Substitutions in an antibody Fv against a RelE/ParE family toxin

The target was a bacterial RelE/ParE family toxin of a type II toxin-antitoxin system: MTYKIEILPSAWEDLKKIQDYYMIQFDLQTAKKVSNGIMNTIERLEDFPDSGSMTPDDWLNEQGYRMVISKKHVAIYRKIEDAIYIYHIADTQREYTKLFY

The starting binder was an antibody Fv: VH: QVQLVQSGAEVKKPGASVKVSCKASGYIFILYGINWVRQAPGQGLEWMGEILLLDGETYYDEKFQGRVTMTRDTSISTAYMELSRLRSDDTAVYYCARSADPEDPAFAYWGQGTTVTVSS VL: DIQMTQSPSFLSASVGDRVTITCRASQSVGLQLAWYQQKPEKAPKRLIYKISNLDSGVPSRFSGSGSGTEFTLTISSLQPEDFATYYCQQRGLDDSTFGQGTKLEIK

This is the structural model for those sequences.
């Protein structure tokens, strides 16, 4: 069974900020490498929707949020019916669960 | 208030292994990676690798690939660096270090260092 | 694999002198370039991050500049507490490289 990936506006905005950071701090090629890695990790959820880990926040876990990791970034998602909704993409070295409050 | 406190000095024989610990306090441990840097007597700083503490993913400098293992125990906020098949030129001070924040990945916080002496 | 080469390796100067230390990369690096000070038997202390930003508590006589492959650390008026070894560092996506160091001695 293949799930539909829905990247929410908030997650698109997060990804754009990440791309801009790496473009400025490194170069365009590095920014593309990072963003492609994140997108590839998200796209695996089409076939492996339950492969995500628990978040460090118990309430988010109870609401069905899970996360997948691409090196130094996490994508936080929920599976609702036949779709996967990507809510946020953040650096693992931030308090990323605070984005939901 | 961020503190990185390392284990004490070690004396080892060639061929042995050493495992240095780095206990973190004053912040949320899993949010930051721990980097390991060594410095041989009279020599410069040498980056060894990084462990990302959320999932344990590691990045090693090619020089140490195959001999270094970096791990962590999140229950006690402690990172570890193990170097195997020790040689006399592995005699050095070993530091753990952490970035200031995600957008400033250079090393703002350092442990006090652990002296490892490898001699026959 | 990026090599970072500092010059000079040793520098002797007097209190009040203007001192410049150069760090050269084997290929272009981005903006993640830092400078560290290390005194004997102490851990390194970061002075400058992202080429030119002073860390908290670092005296304003320290400054950093450069781009691409060439970077400098400048001490505008050397003080007795400034004799130490100085290191540049580039920070990549998956790695990092330090320069070999510049030992600054007071005459």
């Amino acid at each position: 069974m293949t799930y539909k990936i829905e990247i929410l506006p908030s997650a698109w905005e997060d990804l754009k900020k990440i791309q801009d950071y790496y473009m400025i701090q490194f170069d365009l090629q590095t920014a593309k490498k990072v963003s492609n890695g994140i997108m590839n990790t998200i796209e695996r959820l089409e076939d492996f929707p339950d492969s995500g880990s628990m978040t460090p926040d118990d309430w988010l876990n109870e609401q069905g949020y899970r996360m997948v990791i691409s090196k130094k970034h996490v994508a936080i998602y929920r599976k609702i019916e036949d779709a996967i909704y990507i809510y946020h993409i953040a650096d693992t070295q931030r308090e990323y669960t605070k984005l939901f409050y | 208030q961020v503190q990185l406190v390392q284990s004490g000095a070690e004396v080892k024989k060639p061929g042995a292994s050493v495992k240095v610990s780095c206990k973190a306090s004053g912040y949320i441990f899993i949010l930051y990676g721990i980097n390991w840097v060594r410095q041989a007597p009279g020599q410069g700083l040498e980056w060894m690798g990084e462990i990302l503490l959320l999932d344990g993913e590691t990045y090693y400098d090619e020089k140490f690939q195959g001999r270094v293992t970096m791990t962590r125990d999140t229950s006690i906020s402690t990172a570890y660096m193990e170097l195997s098949r020790l040689r006399s030129d592995d005699t050095a001070v070993y530091y753990c270090a952490r970035s200031a924040d995600p957008e400033d990945p250079a090393f703002a916080y350092w442990g006090q260092g652990t002296t490892v002496t490898v001699s026959s | 694999d990026i090599q970072m080469t500092q010059s000079p390796s040793f520098l002797s100067a007097s209190v009040g002198d203007r001192v410049t230390i150069t760090c050269r990369a084997s290929q272009s690096v981005g903006l993640q370039l830092a400078w560290y000070q290390q005194k004997p038997e102490k851990a390194p202390k970061r002075l400058i991050y992202k080429i030119s930003n002073l860390d908290s508590g670092v005296p304003s006589r320290f400054s950093g500049s450069g781009s691409g492959t060439e970077f400098t650390l400048t001490i505008s008026s050397l003080q007795p507490e400034d004799f130490a070894t100085y290191y540049c560092q580039q920070r990549g996506l998956d790695d990092s490289t330090f320069g070999q160091g510049t030992k600054l001695e007071i005459k």

The site comprised helical target residues, including Y21, Y22, Q25 and F26, the strand residues M67, I69 and D91, and loops bearing K71, K72 and T92 to R94. Binder residues are marked heavy or light and numbered sequentially along each chain. All structures and effects on binding were computed, not measured.

The first trial changed heavy D to S at position 55 and heavy P to F at position 105. The aspartate had rested against target I69, and the proline had grazed target Y21. The pair came out ahead in the prediction and was carried forward. The serine made no lasting contact, whereas the phenylalanine lay against target Y21, Y22 and F26. Aromatic packing was a plausible cause, although this trial did not separate the substitutions.

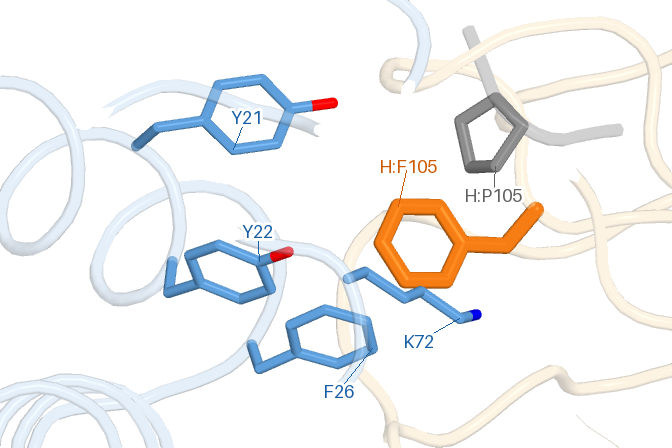
Heavy P to F at position 105, with the old side chain gray, the new one orange, and target Y21, Y22, F26 and K72 blue. These views use one predicted model apiece and draw its polar contacts as dashes; the text follows the consensus of the predictions, so the two can differ.

The second trial changed light G to F at position 30, which had only brushed target Q25 and F26. Predicted binding was far weaker, and the glycine stayed. No reliable pose emerged, so contacts could not explain the loss.

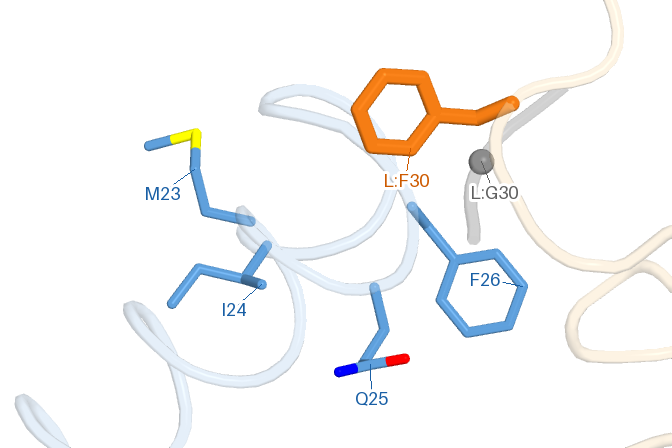
Light G to F at position 30, with target M23, I24, Q25 and F26.

The third trial combined heavy S to D at position 99 with light L to V at position 31. The serine had scarcely reached target Q93, while the leucine had contacted target I24 and Q25, sharing a backbone hydrogen bond with Q25. This design was predicted to bind worse and was dropped. The aspartate formed a salt bridge with target K72, but the shorter valine lost I24 and the hydrogen bond, which may have outweighed it.

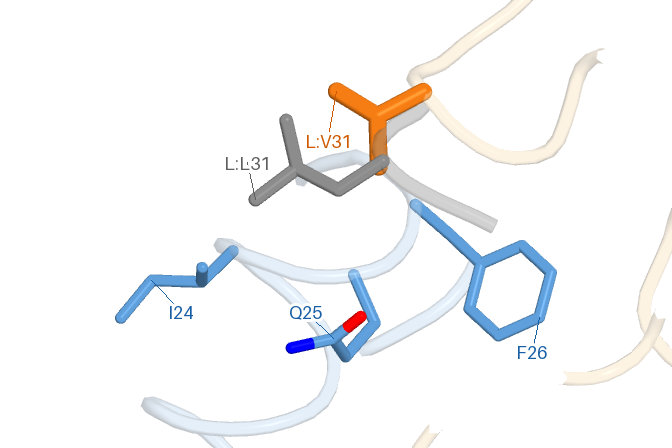
Light L to V at position 31, with target I24, Q25 and F26.

The fourth trial changed heavy P to F at position 102 and heavy F to R at position 105. The former residue had touched target D91, Q93 and R94, the latter target Y21, Y22 and F26. The pair came out behind in the prediction and was discarded. The new phenylalanine still met D91 and R94, while the arginine traded aromatic packing for a salt bridge with D91, close to the positive target K72. That trade was a likely cost, though neither substitution was isolated.

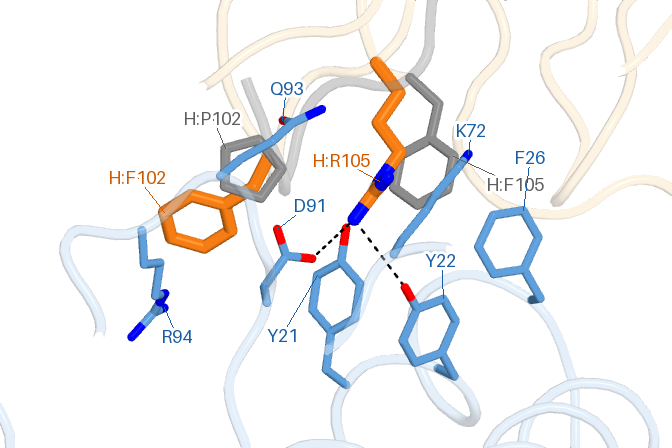
Heavy P to F at position 102 and F to R at position 105, with target Y21, Y22, F26, K72, D91, Q93 and R94.

The fifth trial changed only heavy P to Y at position 102, against target D91, Q93 and R94. It was predicted to bind far better and became the best design so far. The tyrosine kept those contacts and added a backbone hydrogen bond to Q93, and light K50 gained a hydrogen bond to target Y21. A broad ring with a polar tip probably suited this polar surface.

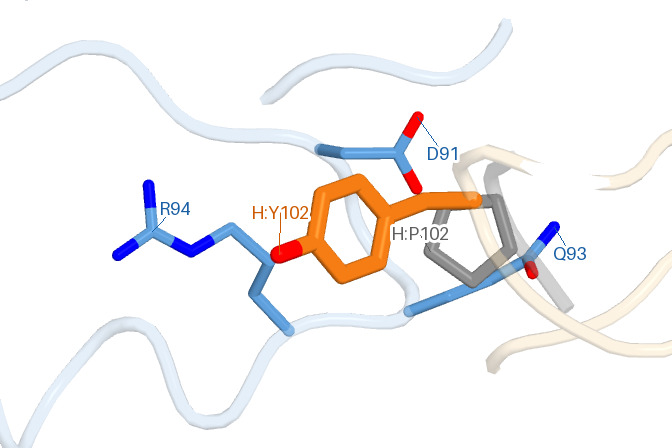
Heavy P to Y at position 102, with target D91, Q93 and R94.

In the sixth trial, light D to W at position 94 replaced a residue salt-bridged to target K33 and K71. The variant was expected to be a weaker binder and was set aside. Tryptophan lay against target K71 and K72, which apparently did not repay the lost charge pairing.

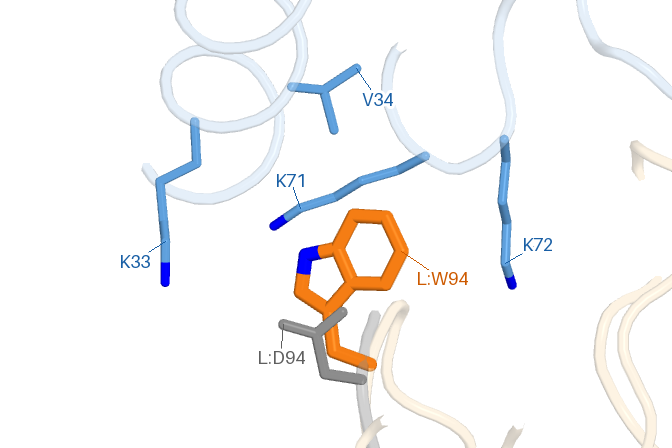
Light D to W at position 94, with target K33, V34, K71 and K72.

The seventh trial changed heavy L to N at position 31, whose backbone had hydrogen-bonded to target T92. Predicted binding was stronger, and the substitution was kept. Asparagine preserved that bond, settled against T92 and added a hydrogen bond to its backbone. A small amide seemed to match this loop better than a hydrocarbon side chain.

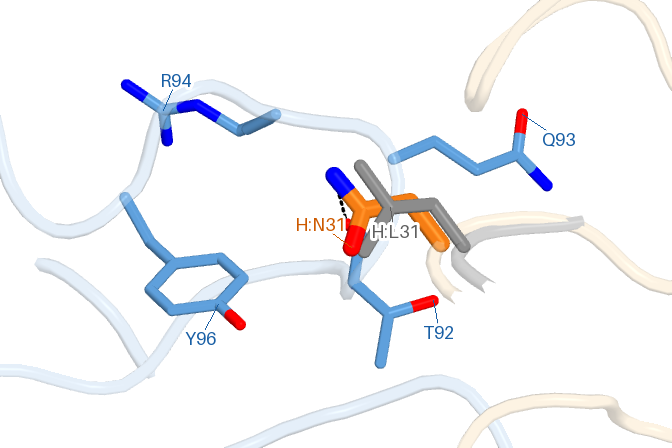
Heavy L to N at position 31, with target T92, Q93, R94 and Y96.

The eighth trial changed heavy D to Y at position 101, previously in marginal contact with target Q93. It fell far behind the best design so far in the prediction. The tyrosine reached target K72 and Q93, but heavy L54 lost target M67 and light K50 lost its bond to target Y21. The bulky ring may have shifted the binder, and removing a negative charge near K72 may also have mattered.

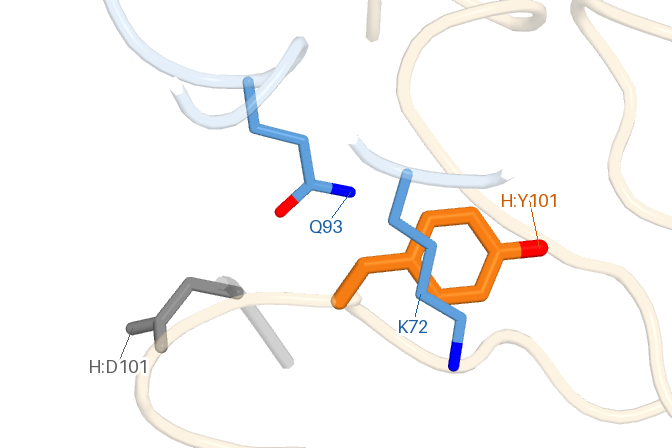
Heavy D to Y at position 101, with the old binder overlaid on the new pose beside target K72 and Q93.

The ninth trial paired heavy E to Q at position 50 with heavy L to Y at position 54. The glutamate had formed a salt bridge with target K72, and the leucine had rested on target M67, I69 and T92. The result was expected to be a far weaker binder and was dropped. Glutamine hardly reached K72, while tyrosine kept M67 and I69, lost T92 and hydrogen-bonded to target S53. The missing salt bridge was a possible cause, but the tyrosine could have contributed.

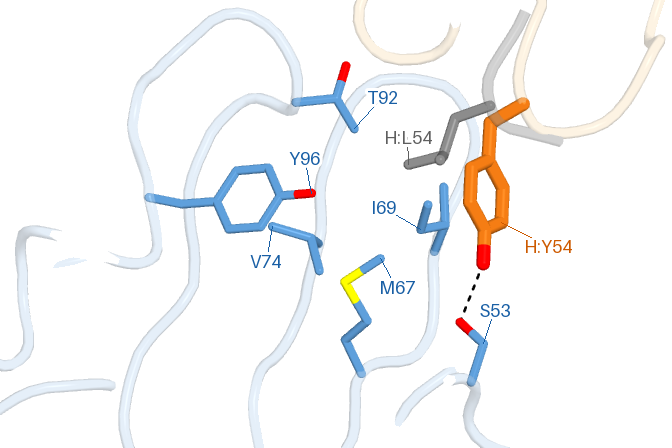
Heavy L to Y at position 54, with target S53, M67, I69, V74, T92 and Y96.

The tenth trial changed heavy Y to N at position 102, which had covered target D91, Q93 and R94. Predicted binding weakened, so the tyrosine remained. Asparagine lost the R94 contact and the backbone bond to Q93, suggesting that polarity without the ring's reach was insufficient.

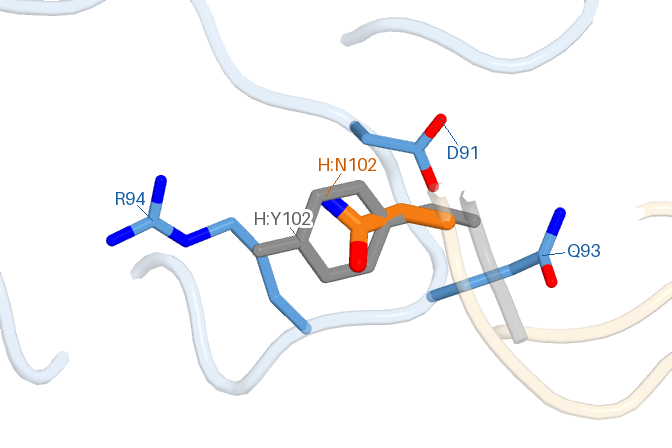
Heavy Y to N at position 102, with target D91, Q93 and R94.

In the eleventh trial, heavy N to F at position 31 replaced the residue hydrogen-bonded to target T92. The variant was predicted to bind far worse and was discarded. Phenylalanine merely skimmed target T92 to R94, and heavy Y102 lost its bond to Q93. As with leucine, a nonpolar side chain seemed poorly matched here.

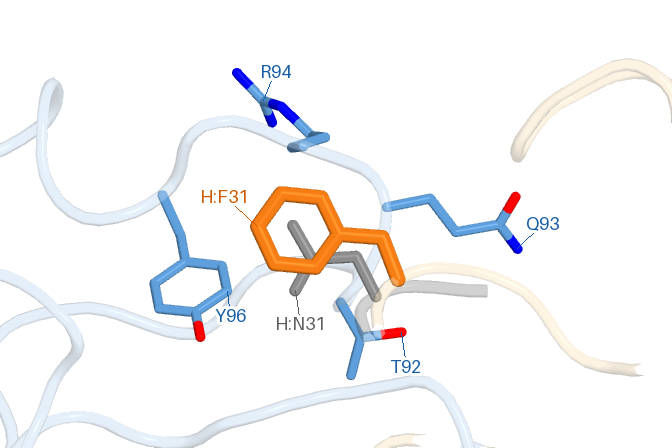
Heavy N to F at position 31, with target T92, Q93, R94 and Y96.

The twelfth trial changed heavy Y to F at position 32, which had leaned on target Q93. Predicted binding was about the same, and the tyrosine was retained. Phenylalanine made the same contact, so the hydroxyl appeared dispensable.

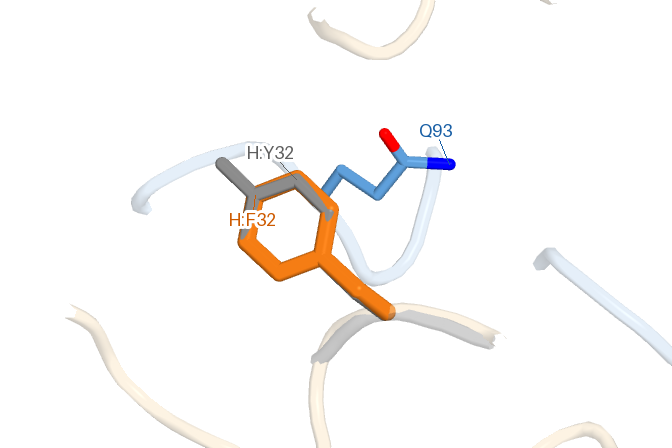
Heavy Y to F at position 32, with target Q93.

The thirteenth trial changed heavy E to K at position 50, the salt-bridge partner of target K72. Predicted binding was far weaker than for the best design so far. The lysine found no stable contact, heavy L52 and Y59 parted from target K72 and K71 respectively, and heavy Y102 lost its bond to target Q93. Repulsion between like charges probably disturbed the surrounding interface.

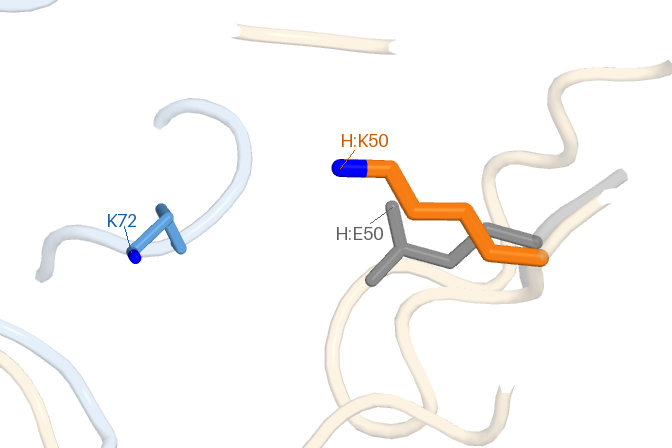
Heavy E to K at position 50, with target K72.

The fourteenth trial changed heavy F to P at position 105, restoring the starting residue where the ring had met target Y22 and F26. The reversion came out far behind in the prediction and was not kept. Proline only grazed target Y21, and light K50 lost its bond to that residue. This isolated the phenylalanine's value and supported the aromatic packing inferred in the first trial.

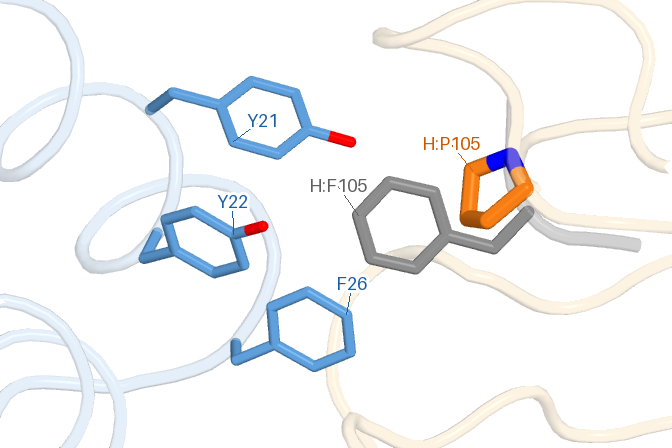
Heavy F to P at position 105, with target Y21, Y22 and F26.

The fifteenth trial changed heavy E to G at position 103, which had lain against target Y21 and hydrogen-bonded to it through the backbone. The design was predicted to bind worse, and the glutamate stayed. Glycine kept the bond but not the packing, so lost side-chain contact or added flexibility was the likely cost.

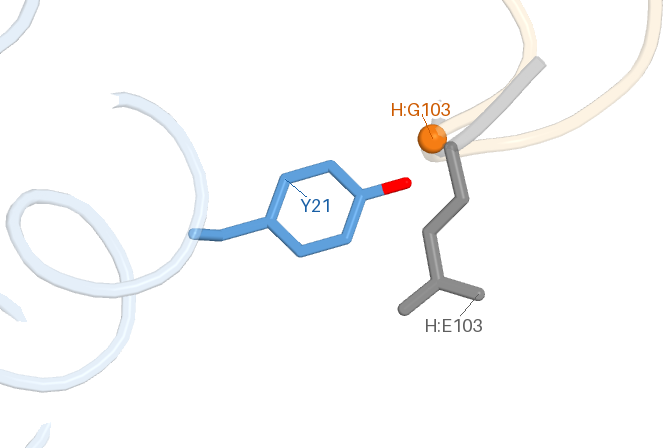
Heavy E to G at position 103, with target Y21.

In the sixteenth trial, heavy F to Y at position 105 added a hydroxyl to the ring touching target Y22 and F26. A far weaker binder was expected, and phenylalanine was retained. Tyrosine still met F26 but hydrogen-bonded to Y22 instead of packing against it, while heavy N31 and light K50 lost bonds to the target T92 backbone and Y21 respectively. Accommodating the hydroxyl may have upset a close fit.

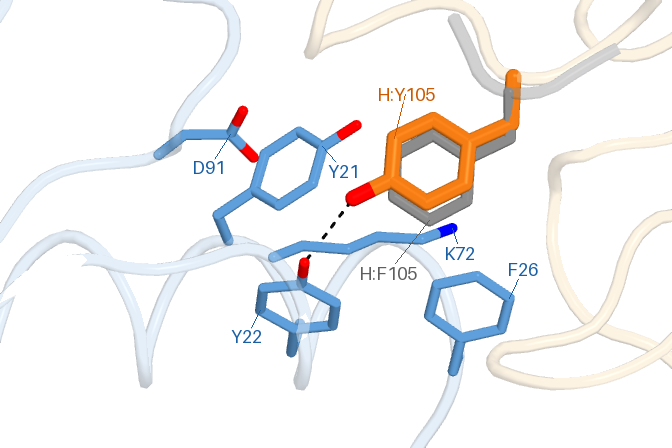
Heavy F to Y at position 105, with target Y21, Y22, F26, K72 and D91.

The seventeenth trial changed heavy E to W at position 57, which had lightly brushed target K71. It came out about level in the prediction and was not adopted. Tryptophan lay against K71, but heavy Y59 lost that contact, and the salt bridges from heavy E50 to target K72 and from light D94 to K71 disappeared. The new packing may have offset these losses.

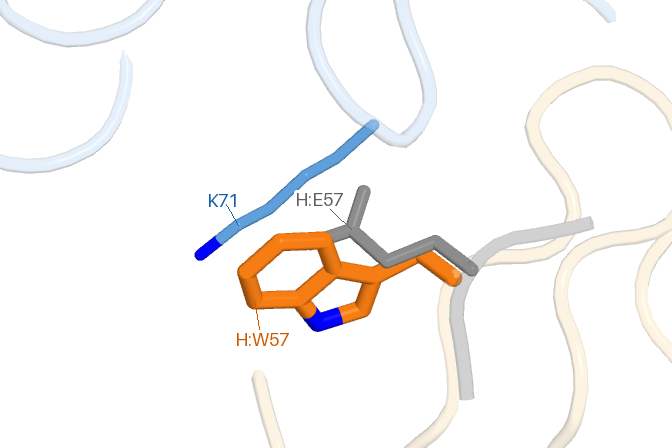
Heavy E to W at position 57, with target K71.

The best design overall came from the seventh trial and was predicted to bind far better than the start. Its substitutions were all in the heavy chain: L to N at position 31, D to S at position 55, P to Y at position 102 and P to F at position 105. The serine was never tested alone.

Its sequence was: VH: QVQLVQSGAEVKKPGASVKVSCKASGYIFINYGINWVRQAPGQGLEWMGEILLLSGETYYDEKFQGRVTMTRDTSISTAYMELSRLRSDDTAVYYCARSADYEDFAFAYWGQGTTVTVSS VL: DIQMTQSPSFLSASVGDRVTITCRASQSVGLQLAWYQQKPEKAPKRLIYKISNLDSGVPSRFSGSGSGTEFTLTISSLQPEDFATYYCQQRGLDDSTFGQGTKLEIK

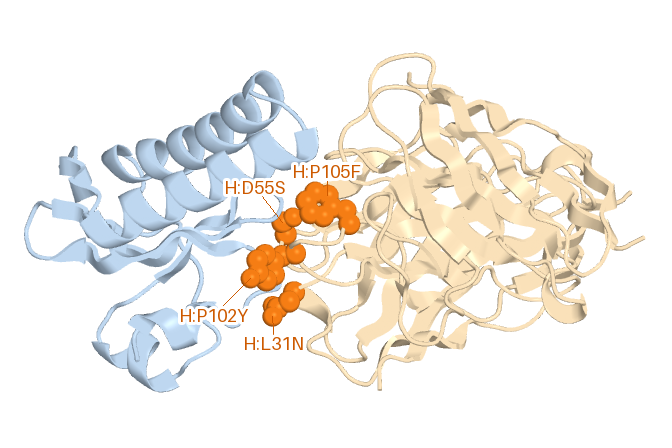
The final complex, with the target pale blue, the binder pale orange and side chains that differ from the start as orange spheres.

The predictions favored two rings in the heavy chain's third loop: phenylalanine at position 105 against target Y22 and F26, and tyrosine at position 102 across target D91, Q93 and R94. They also favored a small hydrogen-bonding amide at heavy position 31 beside target T92, and glutamate over glycine at heavy position 103 against target Y21. Acidic residues at heavy position 50 and light position 94 suited target K72 and K71, although one variant lost their salt bridges without a net predicted penalty. Leucines at heavy position 54 and light position 31 supplied nonpolar contacts, but were varied only alongside other substitutions. The predictions disfavored a positive charge facing target K72, proline or tyrosine at heavy position 105, and the bulky aromatics tried at heavy positions 31 and 101 and light positions 30 and 94.